# Side-chain preferences of a minibinder against a Paracoccaceae Tat pathway signal sequence domain protein

The target is a Tat pathway signal sequence domain protein from Paracoccaceae.

Target sequence: MISFKPVAAALLCAVFSATTAATEEQFAHISLNSTEPQAEACRLVLTAKAPEDIKSLVVETVLFDRSDRVMLLTLFDFAALPAGKLRVRQFDIPNTRCGDVSRVLFNGIDSCEGPGCDAPLRATSAVADLEVLG

Starting binder sequence: MKKVSVKLGGDRLVLFVNDFDPDDDDVDVFIQLLYKGSNDFDVVRVRMSREDAEKLAELFAKL

Folding the sequences together gives this model.
């Protein structure tokens, strides 16, 4: 019996055990829940949740059109996010039809006040054909 | 992308410049008023040459 196979198996088990280190805590999860056409705007309905109190969160946000060209650079103010509570935040994008938006990029943190603000932001979308990246 | 933000009382004037393409002689400038306590905002998109943007910077530098 080759002794290095038992050692290799033990190393594989150790590598398998190290997979738990990949669950780095994210300071907030922002998800696009829906879009709502308005007369002269597209309303983006987002949800936001943080595991710890965030007193203020402002995110540099980029919108792309269906040709993947930048159509808007702005700031989304998520305000306060109480620990563990899901919040709804709405942004009315002026002079925009909802069908014209292909992607939203949370490009960076403009300001953040709270514990964990240096950790990654998680961004997702529940809206088909509108990608959200963070 | 470059940004400057200036407080106007409780509101903010924000300029974003999309300079993604270095071979493009023009840039897009997004001029925005962000109102305190509101996620409704005003924005004007202006496309200008890099040369014209430099003229604006020279004006403000002389204040």
């Amino acid at each position: 019996m080759i002794s290095f196979k038992p050692v290799a198996a033990a190393l594989l088990c150790a590598v398998f055990s190290a997979t738990t280190a990949a669950t780095e805590e994210q300071f907030a999860h922002i998800s696009l829940n829906s879009t709502e056409p308005q007369a002269e705007a597209c309303r983006l309905v987002l949800t936001a949740k943080a595991p710890e109190d965030i007193k203020s969160l402002v995110v540099e946000t980029v919108l792309f059109d269906r040709s993947d060209r930048v159509m808007l650079l702005t700031l989304f103010d998520f305000a306060a996010l109480p620990a563990g509570k899901l919040r709804v935040r709405q942004f009315d994008i002026p002079n925009t039809r909802c069908g014209d938006v292909s992607r939203v990029l949370f490009n960076g943190i403009d300001s953040c006040e709270g514990p964990g603000c240096d950790a990654p932001l998680r961004a997702t979308s529940a809206v088909a054909d509108l990608e959200v990246l963070g | 992308m470059k940004k400057v933000s200036v407080k106007l009382g409780g509101d903010r004037l924000v300029l974003f410049v999309n300079d993604f393409d270095p071979d493009d002689d023009d840039v897009d400038v997004f001029i925005q008023l962000l109102y305190k306590g509101s996620n409704d905002f005003d924005v004007v998109r202006v496309r200008m040459s890099r040369e014209d943007a430099e003229k604006l910077a020279e004006l403000f530098a002389k204040l």

All structures and effects described here are model predictions, and none has been tested by experiment.

## Binder strand 2 and the loop around position 41

The edit R12→S, in the binder's second strand, is expected to leave the strength of the complex about unchanged. It trades a long, positively charged side chain for a small polar one. Neither version can be placed reliably on the target, so there are no contacts to compare, and the starting design is retained.

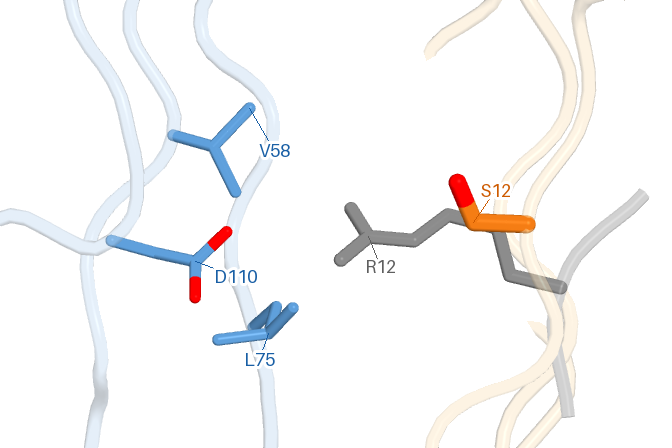
R12→S, with the old side chain in gray, the new one in orange and target V58, L75 and D110 in blue. Only one of the repeated predictions is pictured each time, with dashes for its possible hydrogen bonds; a bond that most other predictions lack is treated as absent in the text.

The loop edit F41→I is predicted to enhance affinity. The binder now takes up a defined position, with I41 resting against target P94. A compact, branched hydrophobic side chain may fit here more easily than an aromatic ring. This variant becomes the best design so far.

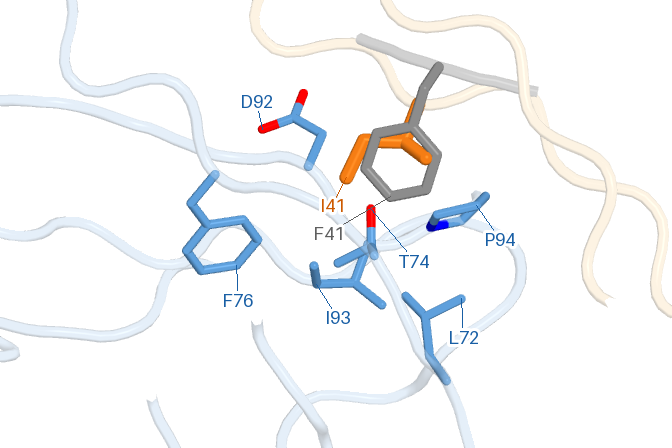
F41→I beside target L72, F76, I93 and P94.

F16→Y, in the second strand, is a computed regression from the best design so far. F16 lies against target L73, T74 and L75, whereas the tyrosine variant has no dependable placement. The added hydroxyl may be costly to bury against this largely nonpolar stretch, and F16 stays.

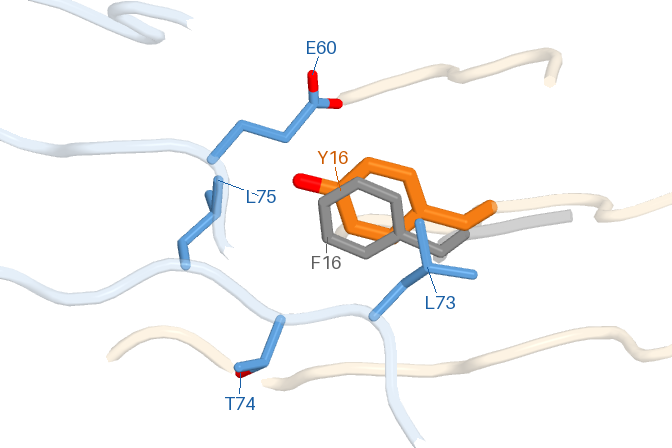
F16→Y beside target E60, L73, T74 and L75.

Predicted binding is preserved under the loop edit N39→R. Asparagine hydrogen-bonds to target Q90, touches Q90 and D92, and pairs its backbone with that of D92. Arginine keeps only the packing against Q90, while binder I41 gains contact with target F76. The losses and the gain may offset each other, and the edit is not adopted.

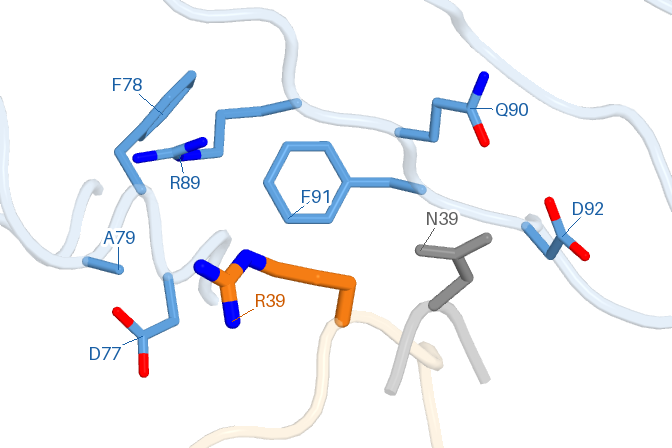
N39→R near target D77, Q90, F91 and D92.

## Binder strand 3 and the helix

The L34→I variant is expected to bind on par with the best design so far. Both isomers reach target L75 from the third strand, suggesting that this hydrophobic contact tolerates a shift in branching. L34 is retained.

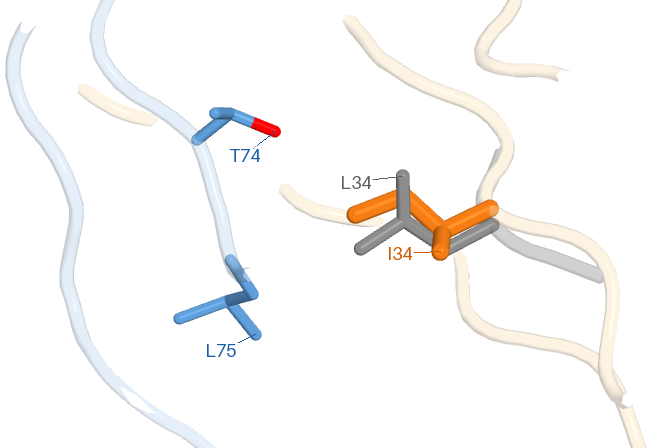
L34→I beside target T74 and L75.

A57→M, in the helix, tightens the binder's modelled hold and is carried forward. Neither residue makes a persistent target contact, but the interface shifts elsewhere. Binder Q32 moves its hydrogen bond from the backbone of target L73 to that of L75. Binder N39 now bonds to the backbone of target Q90, giving up its earlier Q90 bond and its packing against D92, and binder I41 gains target F76. Methionine may act indirectly by adjusting how the binder sits.

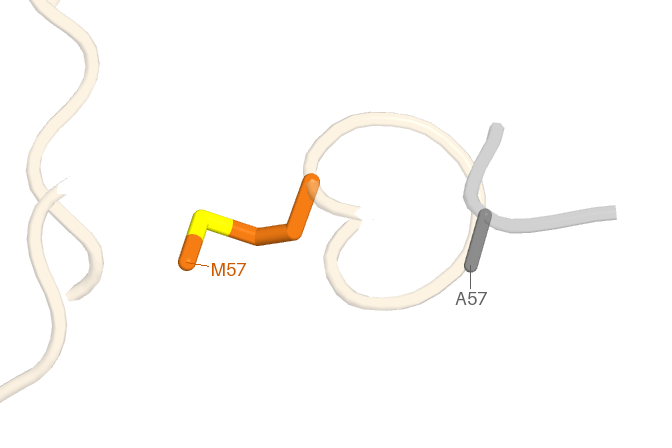
A57→M, with the old binder laid onto the new pose and no target residue close enough to draw.

## Contacts along target L72–F76 and Q90–P94

The reversion I41→F is expected to weaken the complex. Isoleucine contacts target F76, F91, D92 and P94, while phenylalanine meets L72, I93 and P94. Target L75 also loses its contact with binder V14 and its backbone hydrogen bond with binder Q32. The ring appears to fit differently and disturb other parts of the interface, so I41 stays.

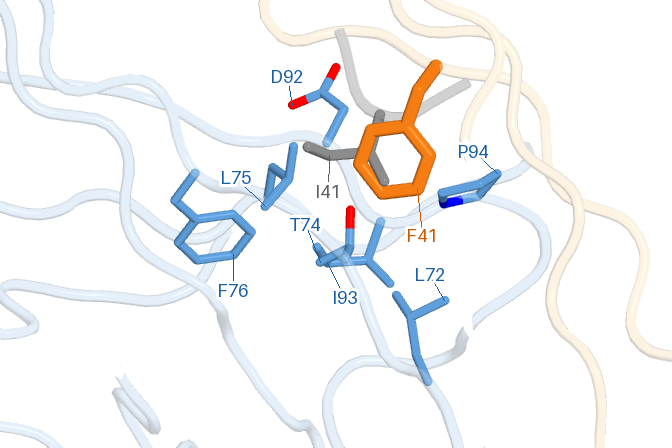
I41→F among target L72, F76, D92, I93 and P94.

N39→V is predicted to be affinity-neutral and is not kept. Asparagine bonds to the backbone of target Q90 and leans on F91, whereas valine only grazes Q90, F91 and D92. A new backbone hydrogen bond between binder I41 and target D92 may compensate.

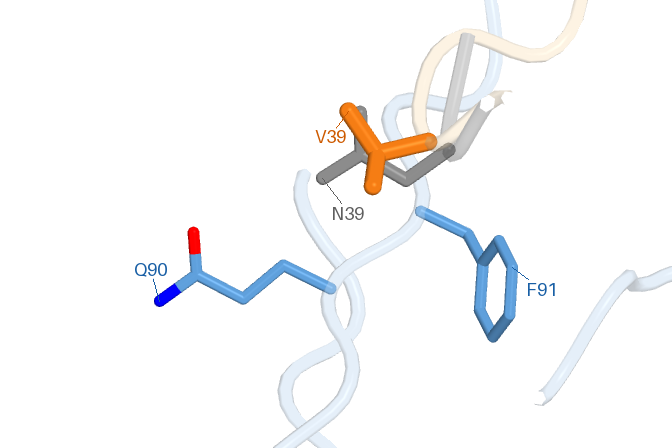
N39→V beside target Q90 and F91.

F16→T is a large computed regression from the best design so far. With the ring that covered target L73, T74 and L75 gone, the binder can no longer be placed with confidence. Threonine is probably too small and polar to substitute. Together with the tyrosine result, this suggests a need for a broad, wholly nonpolar side chain, and F16 is retained.

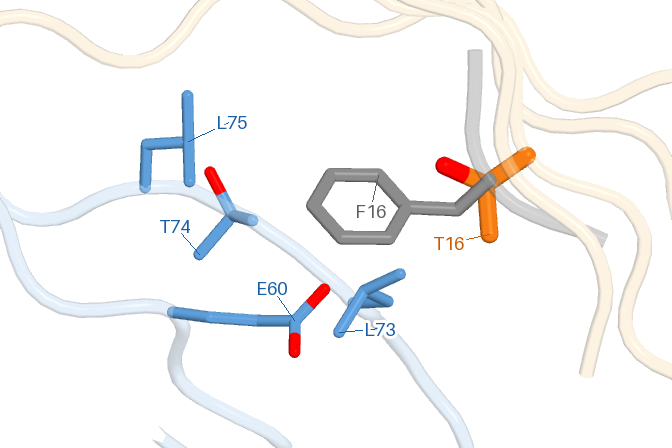
F16→T beside target E60, L73, T74 and L75.

Predicted binding is impaired under V43→E, in the fourth strand. Valine touches target L72, while glutamate meets P94 instead. Binder V14 loses target L75, binder I41 loses target F76, and the hydrogen bond from binder Q32 returns to the backbone of target L73. Binder K3 gains contact with target L75, and binder R45 bonds to the backbone of target M71, apparently without making up the loss. A charge probably suits this hydrophobic patch poorly, and V43 stays.

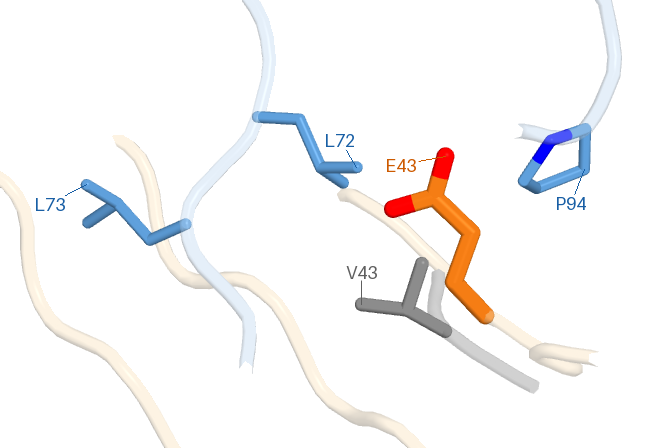
V43→E beside target L72, L73 and P94.

The I41→W variant is expected to bind more weakly than the best design so far and is set aside. Tryptophan keeps the contacts with target F76, F91 and P94 and exchanges D92 for I93. That exchange explains little, but both aromatic residues fare worse than isoleucine, suggesting that shape matters more here than bulk.

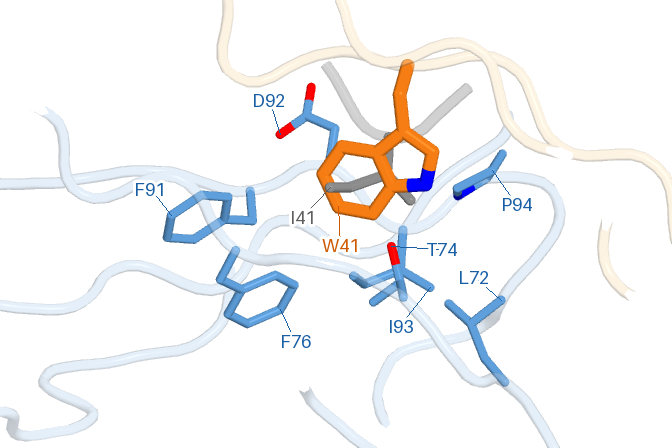
I41→W among target F76, F91, D92, I93 and P94.

## The binder's loops and N-terminus

The loop edit Y35→K makes the modelled hold tighter and is carried forward. Both residues only brush target D77, and binder N39 loses its hydrogen bond to the backbone of target Q90. Lysine might offer a favorable charge near D77, but no salt bridge appears, and the contacts do not explain the gain.

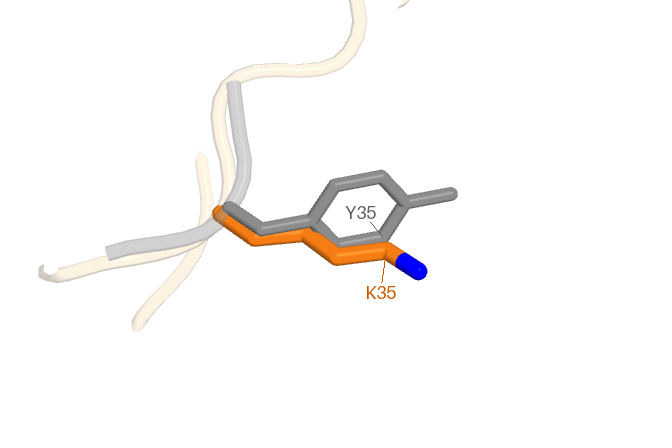
Y35→K, with no target residue close enough to draw.

M1→F, at the N-terminus, is expected to strengthen the complex. Both side chains lie against target E60 and L73, so the gain may come from a rigid, flat ring covering the same surface better than flexible methionine. F1 joins the best design so far.

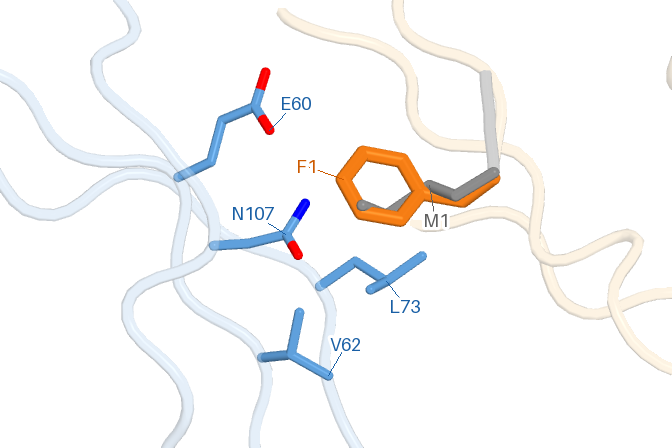
M1→F beside target E60, V62, L73 and N107.

N39→L is predicted to reduce affinity and is not adopted. In the best design so far, N39 again bonds to the backbone of target Q90 and touches Q90 and F91. Leucine contacts R89 and F91 without that bond. Because arginine and valine were tolerated without it in earlier designs, the cost may reflect leucine's shape or the changed background as much as the missing bond.

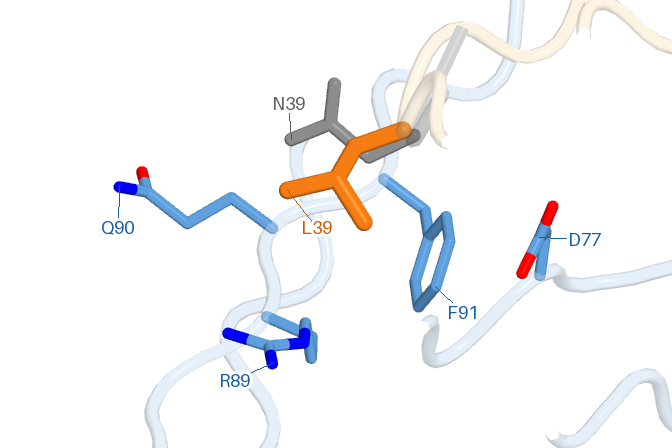
N39→L beside target D77, R89, Q90 and F91.

F1→K is a large predicted step down from the best design so far. Phenylalanine rests on target E60 and L73, but lysine forms no lasting contact, despite carrying the opposite charge to E60. Nonpolar packing, which methionine also supplied, seems to be what this position needs, and F1 stays.

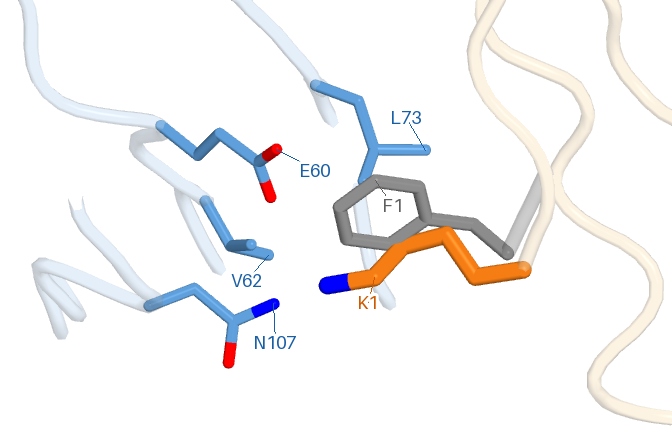
F1→K beside target E60, V62, L73 and N107.

## Binder strand 3 against target M71–L73

Computed binding is impaired under F30→Y. Either ring lies against target M71, L72 and L73, so the contacts alone do not account for the difference. As at binder position 16, a hydroxyl may be unwelcome beside hydrophobic side chains. F30 is retained.

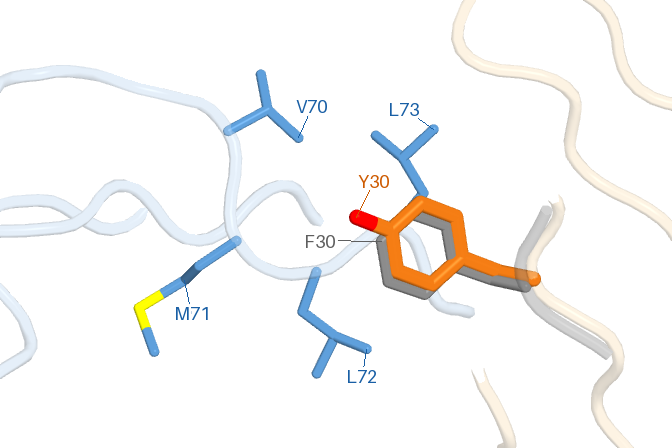
F30→Y beside target V70, M71, L72 and L73.

## The interface as a whole

The best design overall carries M1→F/Y35→K/F41→I/A57→M. It is predicted to bind far better than the starting design, and its interface is modelled with confidence.

Final binder sequence: FKKVSVKLGGDRLVLFVNDFDPDDDDVDVFIQLLKKGSNDIDVVRVRMSREDAEKLMELFAKL

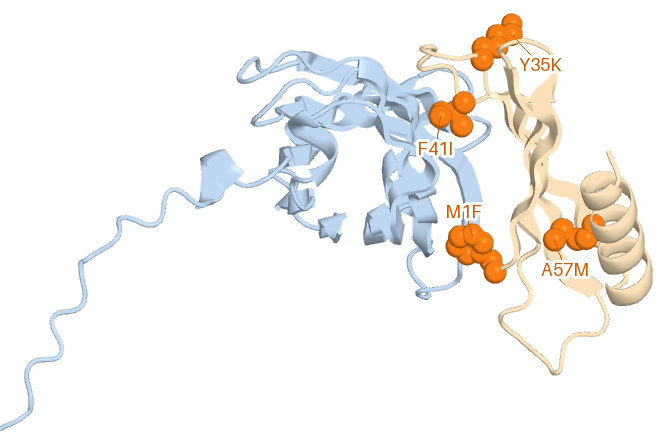
The final complex, with the target in pale blue, the binder in pale orange and side chains that differ from the start as orange spheres.

The predictions favor a binder that covers the target's M71–F76 strand and neighboring Q90–P94 segment with nonpolar side chains. Phenylalanine is the best of the residues tried at binder positions 1, 16 and 30, all of which touch target L73. Position 41 favors isoleucine, which spans target F76 and F91–P94, and position 43 favors valine over glutamate beside target L72 and P94. Binder V14 and L34 cover target L75, with isoleucine serving about equally at 34.

Polar contacts accompany this hydrophobic surface. Binder Q32 hydrogen-bonds to target T74 and the L75 backbone, binder N39 to the target Q90 backbone, and the backbone of binder G37 to target D77. Binder K3 forms salt bridges with target E60 and D110, and binder R12 with D110. Their worth is uncertain: N39 tolerates some replacements, R12 was edited only before the binder had a defined position, and the others were never varied. Binder K35 and M57 are favored despite little or no direct contact.

The predictions disfavor lysine at binder position 1, threonine at 16, tyrosine at 16 or 30, leucine at 39, phenylalanine or tryptophan at 41, and glutamate at 43. Broadly, they favor keeping added charges and hydroxyls out of the hydrophobic contacts, and choosing each nonpolar side chain there for its shape.